Biochemist: How does a binder grip a helical surface where greasy leucines and alanines sit among charged and amide side chains? That is the problem posed by our target, a Methylobacterium protein containing a type II secretion system GspE N-terminal domain.

The target sequence is: MATDRTINVLLRQGLLSQGDVDAVSDAIIATPSSRLVPVGAAHTLNLTRFLRTHAFVGKTLRDPDASLTLKKAALNKVILMAQLEVR

The starting nanobody is: EVQLVESGGGLVQPGGSLRLSCAASGFTFSSTDLIGWVRRAPGKGEELVAYIIPSFGYTWYADSVKGRFTISADISKNTAYLQMNSLRVEDTAVYYCARIASDEDSGKYTLYWGQGTLVTVSS

This is the structural model for those sequences.
């Protein structure tokens, strides 16, 4: 059940596009303090919970010395595993 | 020692093709690794060009290269590839292989870089 709503599963089902994934990644990098981030038309990422689960990504996003490339790579490593909620 | 070794760069005319390789040395790529390419052009910052996560069957491309570049990985050969077609002068850069690996026990992720291979697109 929970794995049926990961970004990876929704991509394979055609319910999200790669553009939707790019948009959520950009939004997270821009504002990592957000609690909730919209994903596509019908889903929401609980960013607080996601960054708690992937603490190294949260640390990297808050590190002023981490390059944009490192932030993108670290986030993209785990973003496909993000579980979404229906809005 | 753990190394990523890039090869395949060179001088090519616009419209031409090159294939970059990234071989892992001292370790074996995992299917859960993020393996990709970052480029740095003179006077410009870094750009994430493409990556693959083999366990998800997932590839990603920057808009600037979509439709022209193709990333692949052959885990059995411990190598990732970037096929670059329809090259443009704007693709001129040093291309670095990058790998994000996770240590499941510590929850740490480590970014590894190669030394880079120069691609020059010039008429």
């Amino acid at each position: 059940m929970a794995t049926d709503r990961t970004i990876n599963v929704l991509l394979r089902q055609g319910l999200l596009s790669q553009g939707d994934v790019d948009a959520v990644s950009d939004a997270i990098i821009a504002t990592p303090s957000s609690r909730l981030v919209p994903v596509g038309a019908a889903h929401t990422l609980n960013l607080t919970r996601f960054l708690r689960t992937h603490a190294f990504v949260g640390k990297t996003l808050r590190d002023p010395d981490a390059s944009l490339t490192l932030k993108k790579a670290a986030l993209n490593k785990v973003i496909l595993m993000a579980q979404l909620e229906v809005r | 020692e753990v190394q990523l070794v890039e090869s395949g760069g060179g001088l090519v005319q616009p419209g031409g093709s090159l294939r970059l390789s990234c071989a892992a040395s001292g370790f074996t790529f995992s299917s859960t690794d993020l393996i990709g390419w970052v480029r740095r052009a003179p006077g410009k910052g870094e750009e994430l060009v493409a990556y693959i996560i083999p366990s998800f069957g997932y590839t990603w491309y920057a808009d600037s290269v979509k439709g022209r570049f193709t990333i692949s990985a052959d885990i059995s050969k411990n190598t990732a590839y970037l096929q670059m077609n329809s090259l443009r002068v704007e693709d001129t850069a040093v291309y670095y292989c990058a790998r994000i690996a996770s240590d499941e026990d510590s929850g740490k992720y480590t970014l590894y870089w190669g030394q880079g291979t120069l691609v020059t697109v010039s008429s």

Structural biologist: Every structure and binding effect we discuss is computed, not measured. Numbering runs sequentially along each chain, with no antibody scheme. Each step mutates the incumbent, the best design so far.

Biochemist: What's the likely effect of Phe56Tyr and Tyr58Thr in CDR2?

Structural biologist: Likely a large loss in binding. Binder Phe56 originally rests against target Asn8, Leu80 and Met81, while Tyr58 covers target Leu11 and Leu80 and hydrogen-bonds to Gln18. Threonine probably cannot span that patch, but the variant has no reliable pose to check.

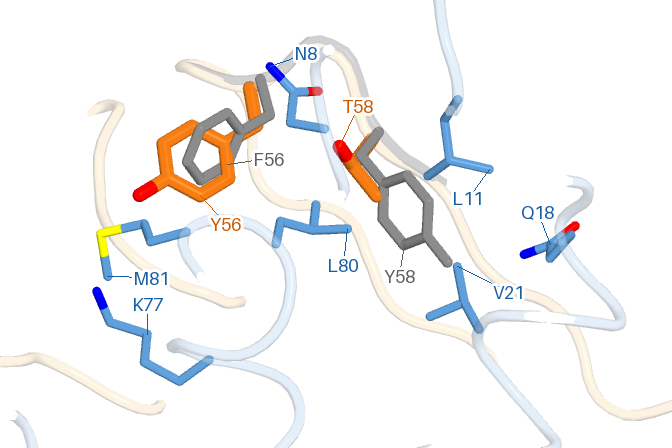
Phe56Tyr and Tyr58Thr overlaid on the earlier pose near target Leu11, Gln18 and Leu80, with old side chains gray, new ones orange and target residues blue. Here and below, any dashes link polar atoms that lie close in one sampled model; the discussion ignores those that don't recur across predictions.

Biochemist: So if I introduce Tyr58Phe, plus Gly107Asp and Tyr109Met in CDR3, does binding go down?

Structural biologist: No, predicted binding rises sharply, and this becomes the incumbent. Phe58 keeps the ring packing without the hydrogen bond. Met109 retains target Phe56 and Lys77, exchanging Val78 for Val57 and Ala74, while Asp107 only grazes the target. Flexible methionine may fit that hydrophobic patch better, though no mutation is isolated.

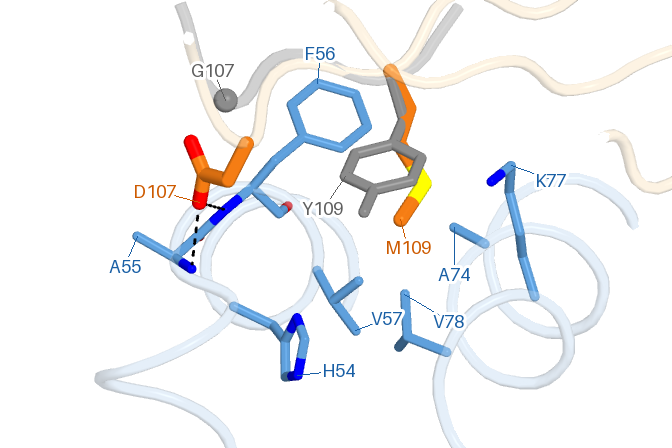
Tyr109Met and Gly107Asp with target Phe56, Val57, Ala74 and Lys77.

Biochemist: How do Phe56Leu and Asp107Gly alter recognition of the target?

Structural biologist: Predicted recognition worsens greatly. Leu56 still reaches target Leu80 and Met81 but misses Asn8, suggesting that the broader ring matters. Removing the binder's aspartate may also contribute.

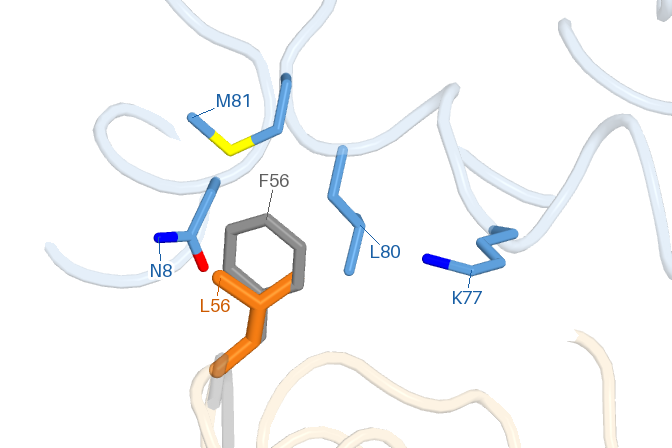
Phe56Leu with target Asn8, Leu80 and Met81.

Biochemist: What do Asp107Gly, Met109Tyr and Thr110Tyr do to affinity?

Structural biologist: They lower predicted affinity steeply. The earlier CDR3 mutations are undone, and a bulky ring replaces binder Thr110, which has no lasting target contact. Without a dependable pose, the cause stays open.

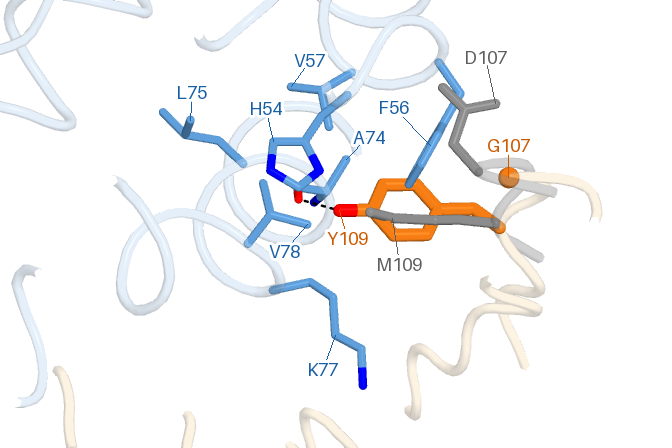
Met109Tyr and Asp107Gly with target Phe56, Val57 and Lys77.

Biochemist: Is the Asp33Met, Tyr51Trp, Phe56Arg variant worse at binding than the incumbent?

Structural biologist: Yes, it is predicted to be far worse. In the incumbent, CDR1's Asp33 brushes target Lys77, and CDR2's Tyr51 hydrogen-bonds to target Asn76. Losing that hydroxyl, or putting arginine's charge beside target Leu80 and Met81, could hurt, but the variant's placement is uncertain.

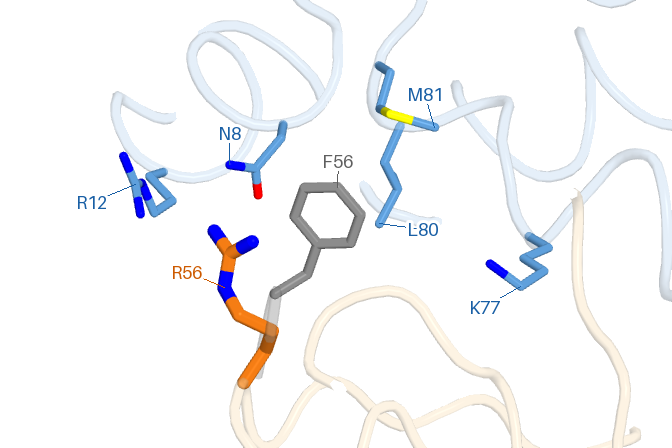
Phe56Arg overlaid on the earlier pose near target Arg12, Leu80 and Met81.

Biochemist: How would you characterise the impact of Gly57Asp and Phe58Tyr on the bound state?

Structural biologist: The modelled bound state is stabilised, and both mutations join the incumbent. Tyr58 regains the hydrogen bond to target Gln18 while still covering Leu11 and Leu80. That plausibly helps, although Asp57, with no persistent target contact, could act through loop shape.

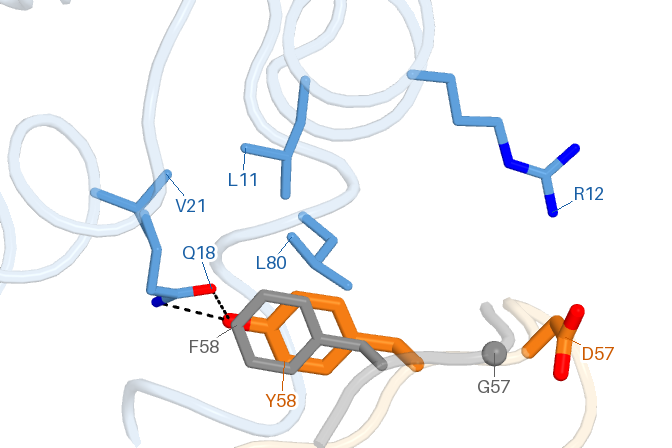
Phe58Tyr and Gly57Asp with target Leu11, Gln18 and Leu80.

Biochemist: What's the likely effect of Asp33Glu, Phe56Tyr and Asp103Ala?

Structural biologist: Likely a large loss. Tyr56 gives up target Met81, perhaps because a hydroxyl suits that greasy spot poorly. Glu33 still only brushes target Lys77, while Ala103 in CDR3 loses a faint contact with target Phe56. Other CDR3 contacts also disappear, so blame may be shared.

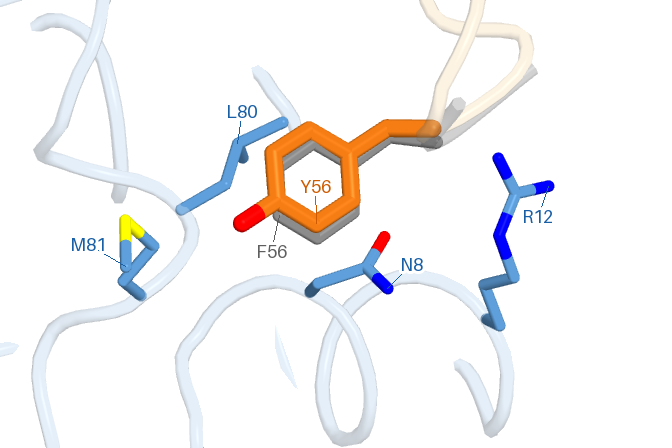
Phe56Tyr with target Asn8, Arg12, Leu80 and Met81.

Biochemist: If I introduce Thr32Asn, Lys108Tyr and Thr110Gly, does binding go down?

Structural biologist: Yes, predicted binding drops sharply. In this incumbent, CDR3's Lys108 lies against target Lys59 and Thr60 and forms a salt bridge with Asp63. Uncharged tyrosine keeps none of that. Asn32 in CDR1 loses a backbone hydrogen bond to target Lys77, and Gly110 may loosen CDR3.

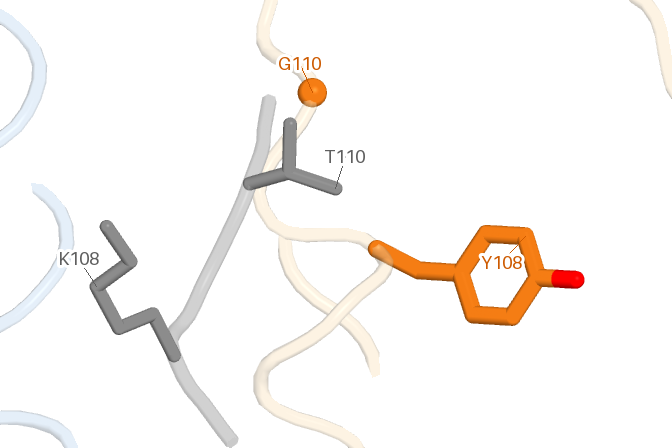
Lys108Tyr and Thr110Gly, with the old binder overlaid on the new pose.

Biochemist: How do Thr32Ser, Asp107Gly and Thr110His alter recognition?

Structural biologist: Modelled recognition becomes much worse. Ser32 preserves the backbone bond, and His110 forfeits only a glancing contact with target Leu70. The incumbent's Asp107, however, now leans on target Phe56 and pairs with the positive charge of Lys59. Glycine does neither, making it the likeliest cause.

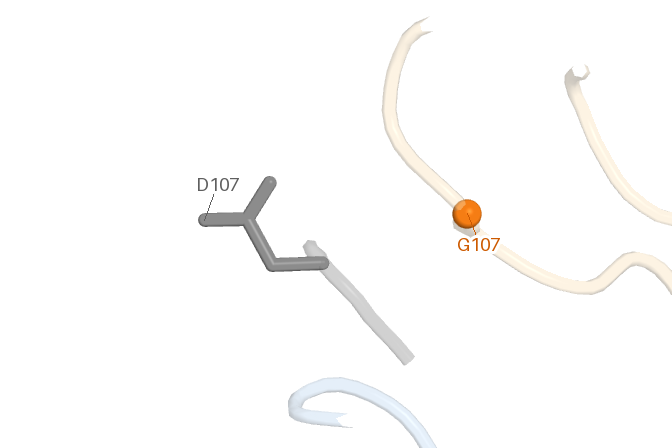
Asp107Gly, with the old binder overlaid on the new pose.

Biochemist: What do Lys108Tyr and Met109Phe do to affinity?

Structural biologist: They greatly lower computed affinity. Tyr108 meets target Phe56, but the Asp63 salt bridge is gone. Phe109 touches only target Thr60, whereas methionine also reaches Phe56, Val57, Ala74 and Lys77. A rigid ring may be unable to follow that surface.

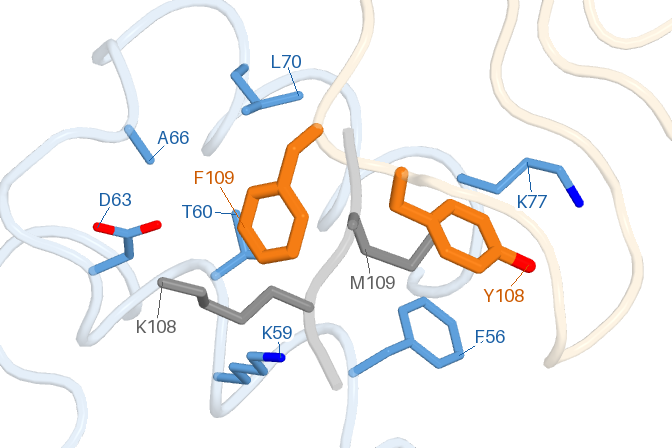
Met109Phe and Lys108Tyr with target Phe56, Thr60 and Asp63.

Biochemist: Is the Phe56Leu, Asp107Gly, Met109Tyr variant worse than the incumbent?

Structural biologist: Yes, its expected binding is far weaker. Leu56 loses target Asn8 and Met81, Gly107 cannot pair with target Lys59, and Tyr109 returns to its starting contacts, losing a backbone hydrogen bond to target Thr60. Both loops seem to suffer.

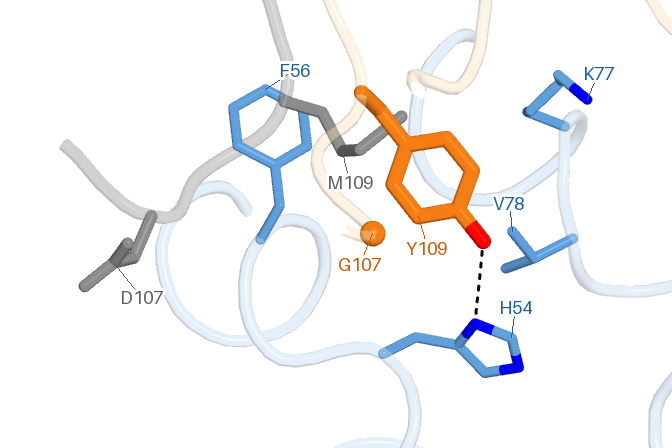
Met109Tyr and Asp107Gly near target Phe56, Lys77 and Val78, with the old binder overlaid on the new pose.

Biochemist: How would you characterise the bound state with Ser106Gly and Lys108Met?

Structural biologist: It is strongly destabilised in the prediction. Gly106 loses a backbone hydrogen bond to target Lys59, and Met108 makes no sustained contact. Methionine approaches lysine's length without its charge, which points to the salt bridge, though glycine's flexibility could matter too.

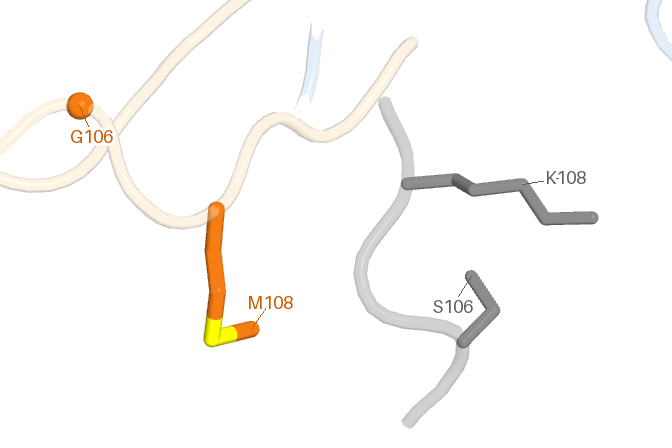
Lys108Met and Ser106Gly, with the old binder overlaid on the new pose.

Biochemist: What's the likely effect of Ile100Trp, Ser102Val and Lys108Tyr, all in CDR3?

Structural biologist: Likely a large loss. Ile100 nestles against target Ala73, Ala74 and Lys77, whereas tryptophan keeps only Ala73, perhaps being too bulky. Val102 adds contact with target Lys77, but Tyr108 again sacrifices the salt bridge.

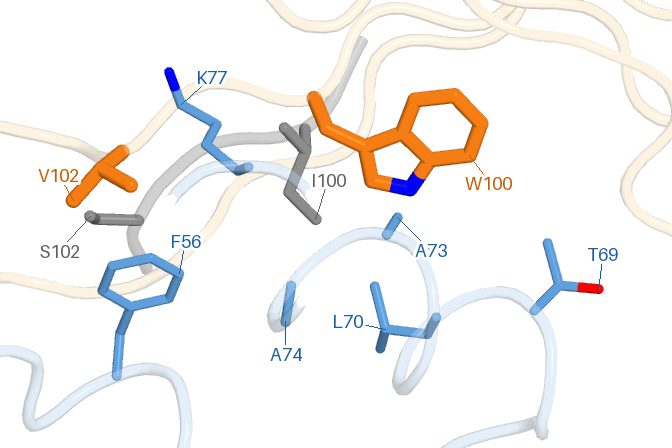
Ile100Trp and Ser102Val with target Phe56, Ala73, Ala74 and Lys77.

Biochemist: So with Ile100Asp, Lys108Asp and Thr110Gly, does binding go down?

Structural biologist: Yes, predicted binding falls steeply. No trustworthy pose emerges, but in the incumbent's geometry Asp100 would bury charge against the target's alanines, and Asp108 could repel target Asp63.

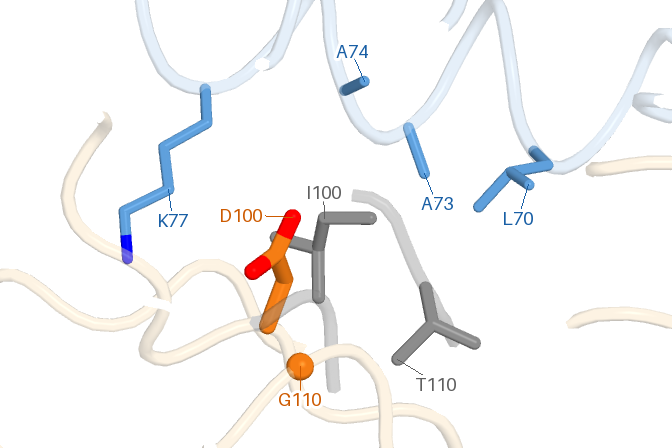
Ile100Asp and Thr110Gly with target Leu70, Ala73 and Ala74.

Biochemist: How do Leu34Arg, Ile53Leu and Tyr58Asn alter recognition?

Structural biologist: Predicted recognition deteriorates severely. CDR1's Leu34 normally sits against target Asn76 and Lys77, which CDR2's Ile53 only skims. Arginine might repel that lysine, and Asn58 lacks a ring to cover the target's leucines. That is inference, since the variant cannot be placed reliably.

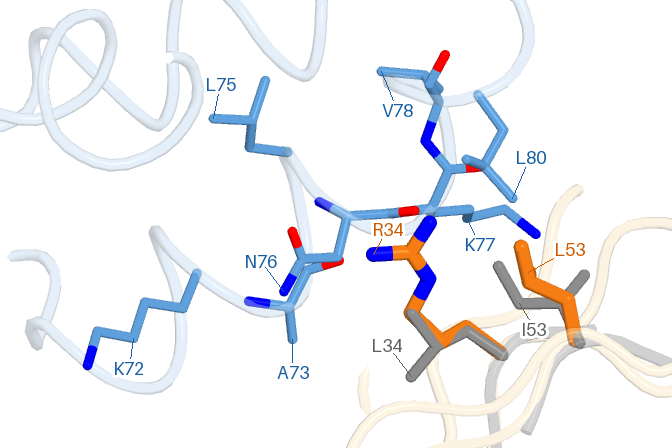
Leu34Arg and Ile53Leu overlaid on the earlier pose near target Asn76 and Lys77.

Biochemist: What do Leu34Asn and Asp107Glu do to affinity?

Structural biologist: They lower predicted affinity. Glu107 preserves the salt bridge to target Lys59, but polar Asn34 hardly engages target Asn76 and Lys77, and binder Thr32 loses its backbone bond. Poorer CDR1 packing seems the likelier explanation.

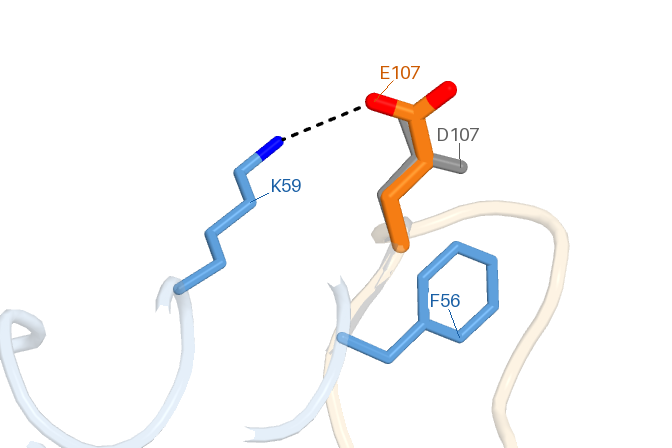
Asp107Glu with target Phe56 and Lys59.

Biochemist: Which design comes out best overall?

Structural biologist: The incumbent from step six, predicted to bind far better than the start. It carries Gly57Asp, Gly107Asp and Tyr109Met, with Tyr58 restored.

Its sequence is: EVQLVESGGGLVQPGGSLRLSCAASGFTFSSTDLIGWVRRAPGKGEELVAYIIPSFDYTWYADSVKGRFTISADISKNTAYLQMNSLRVEDTAVYYCARIASDEDSDKMTLYWGQGTLVTVSS

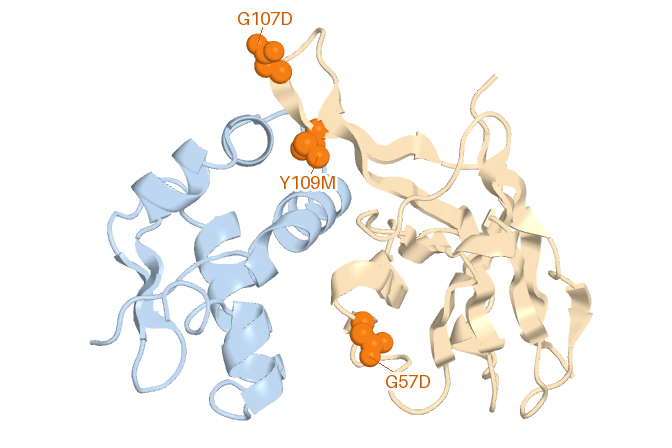
The whole final complex, with the target pale blue, the binder pale orange and side chains differing from the start as orange spheres.

Biochemist: So what does this target want from a binder?

Structural biologist: The predictions favor hydrophobic packing bordered by matched polar groups, though grouped mutations leave individual contributions uncertain. In CDR2, that means Phe56 against target Leu80 and Met81, Tyr58 bonding to target Gln18, and Tyr51 to target Asn76. Aliphatic Leu34 and Ile100 suit the helix around target Lys77, and flexible Met109 suits the patch around target Phe56. CDR3 is best served by an acid at 107 for target Lys59 and lysine at 108 for target Asp63. Binder Glu46 and Trp60 hydrogen-bond to target Thr69 and Asp22 respectively, but no step tests them.

On the binder, the predictions argue against replacing Phe56, removing the ring at 58, putting polar side chains at 34 or 100, placing aromatics at 100 or 109, and losing the charge at 107 or 108.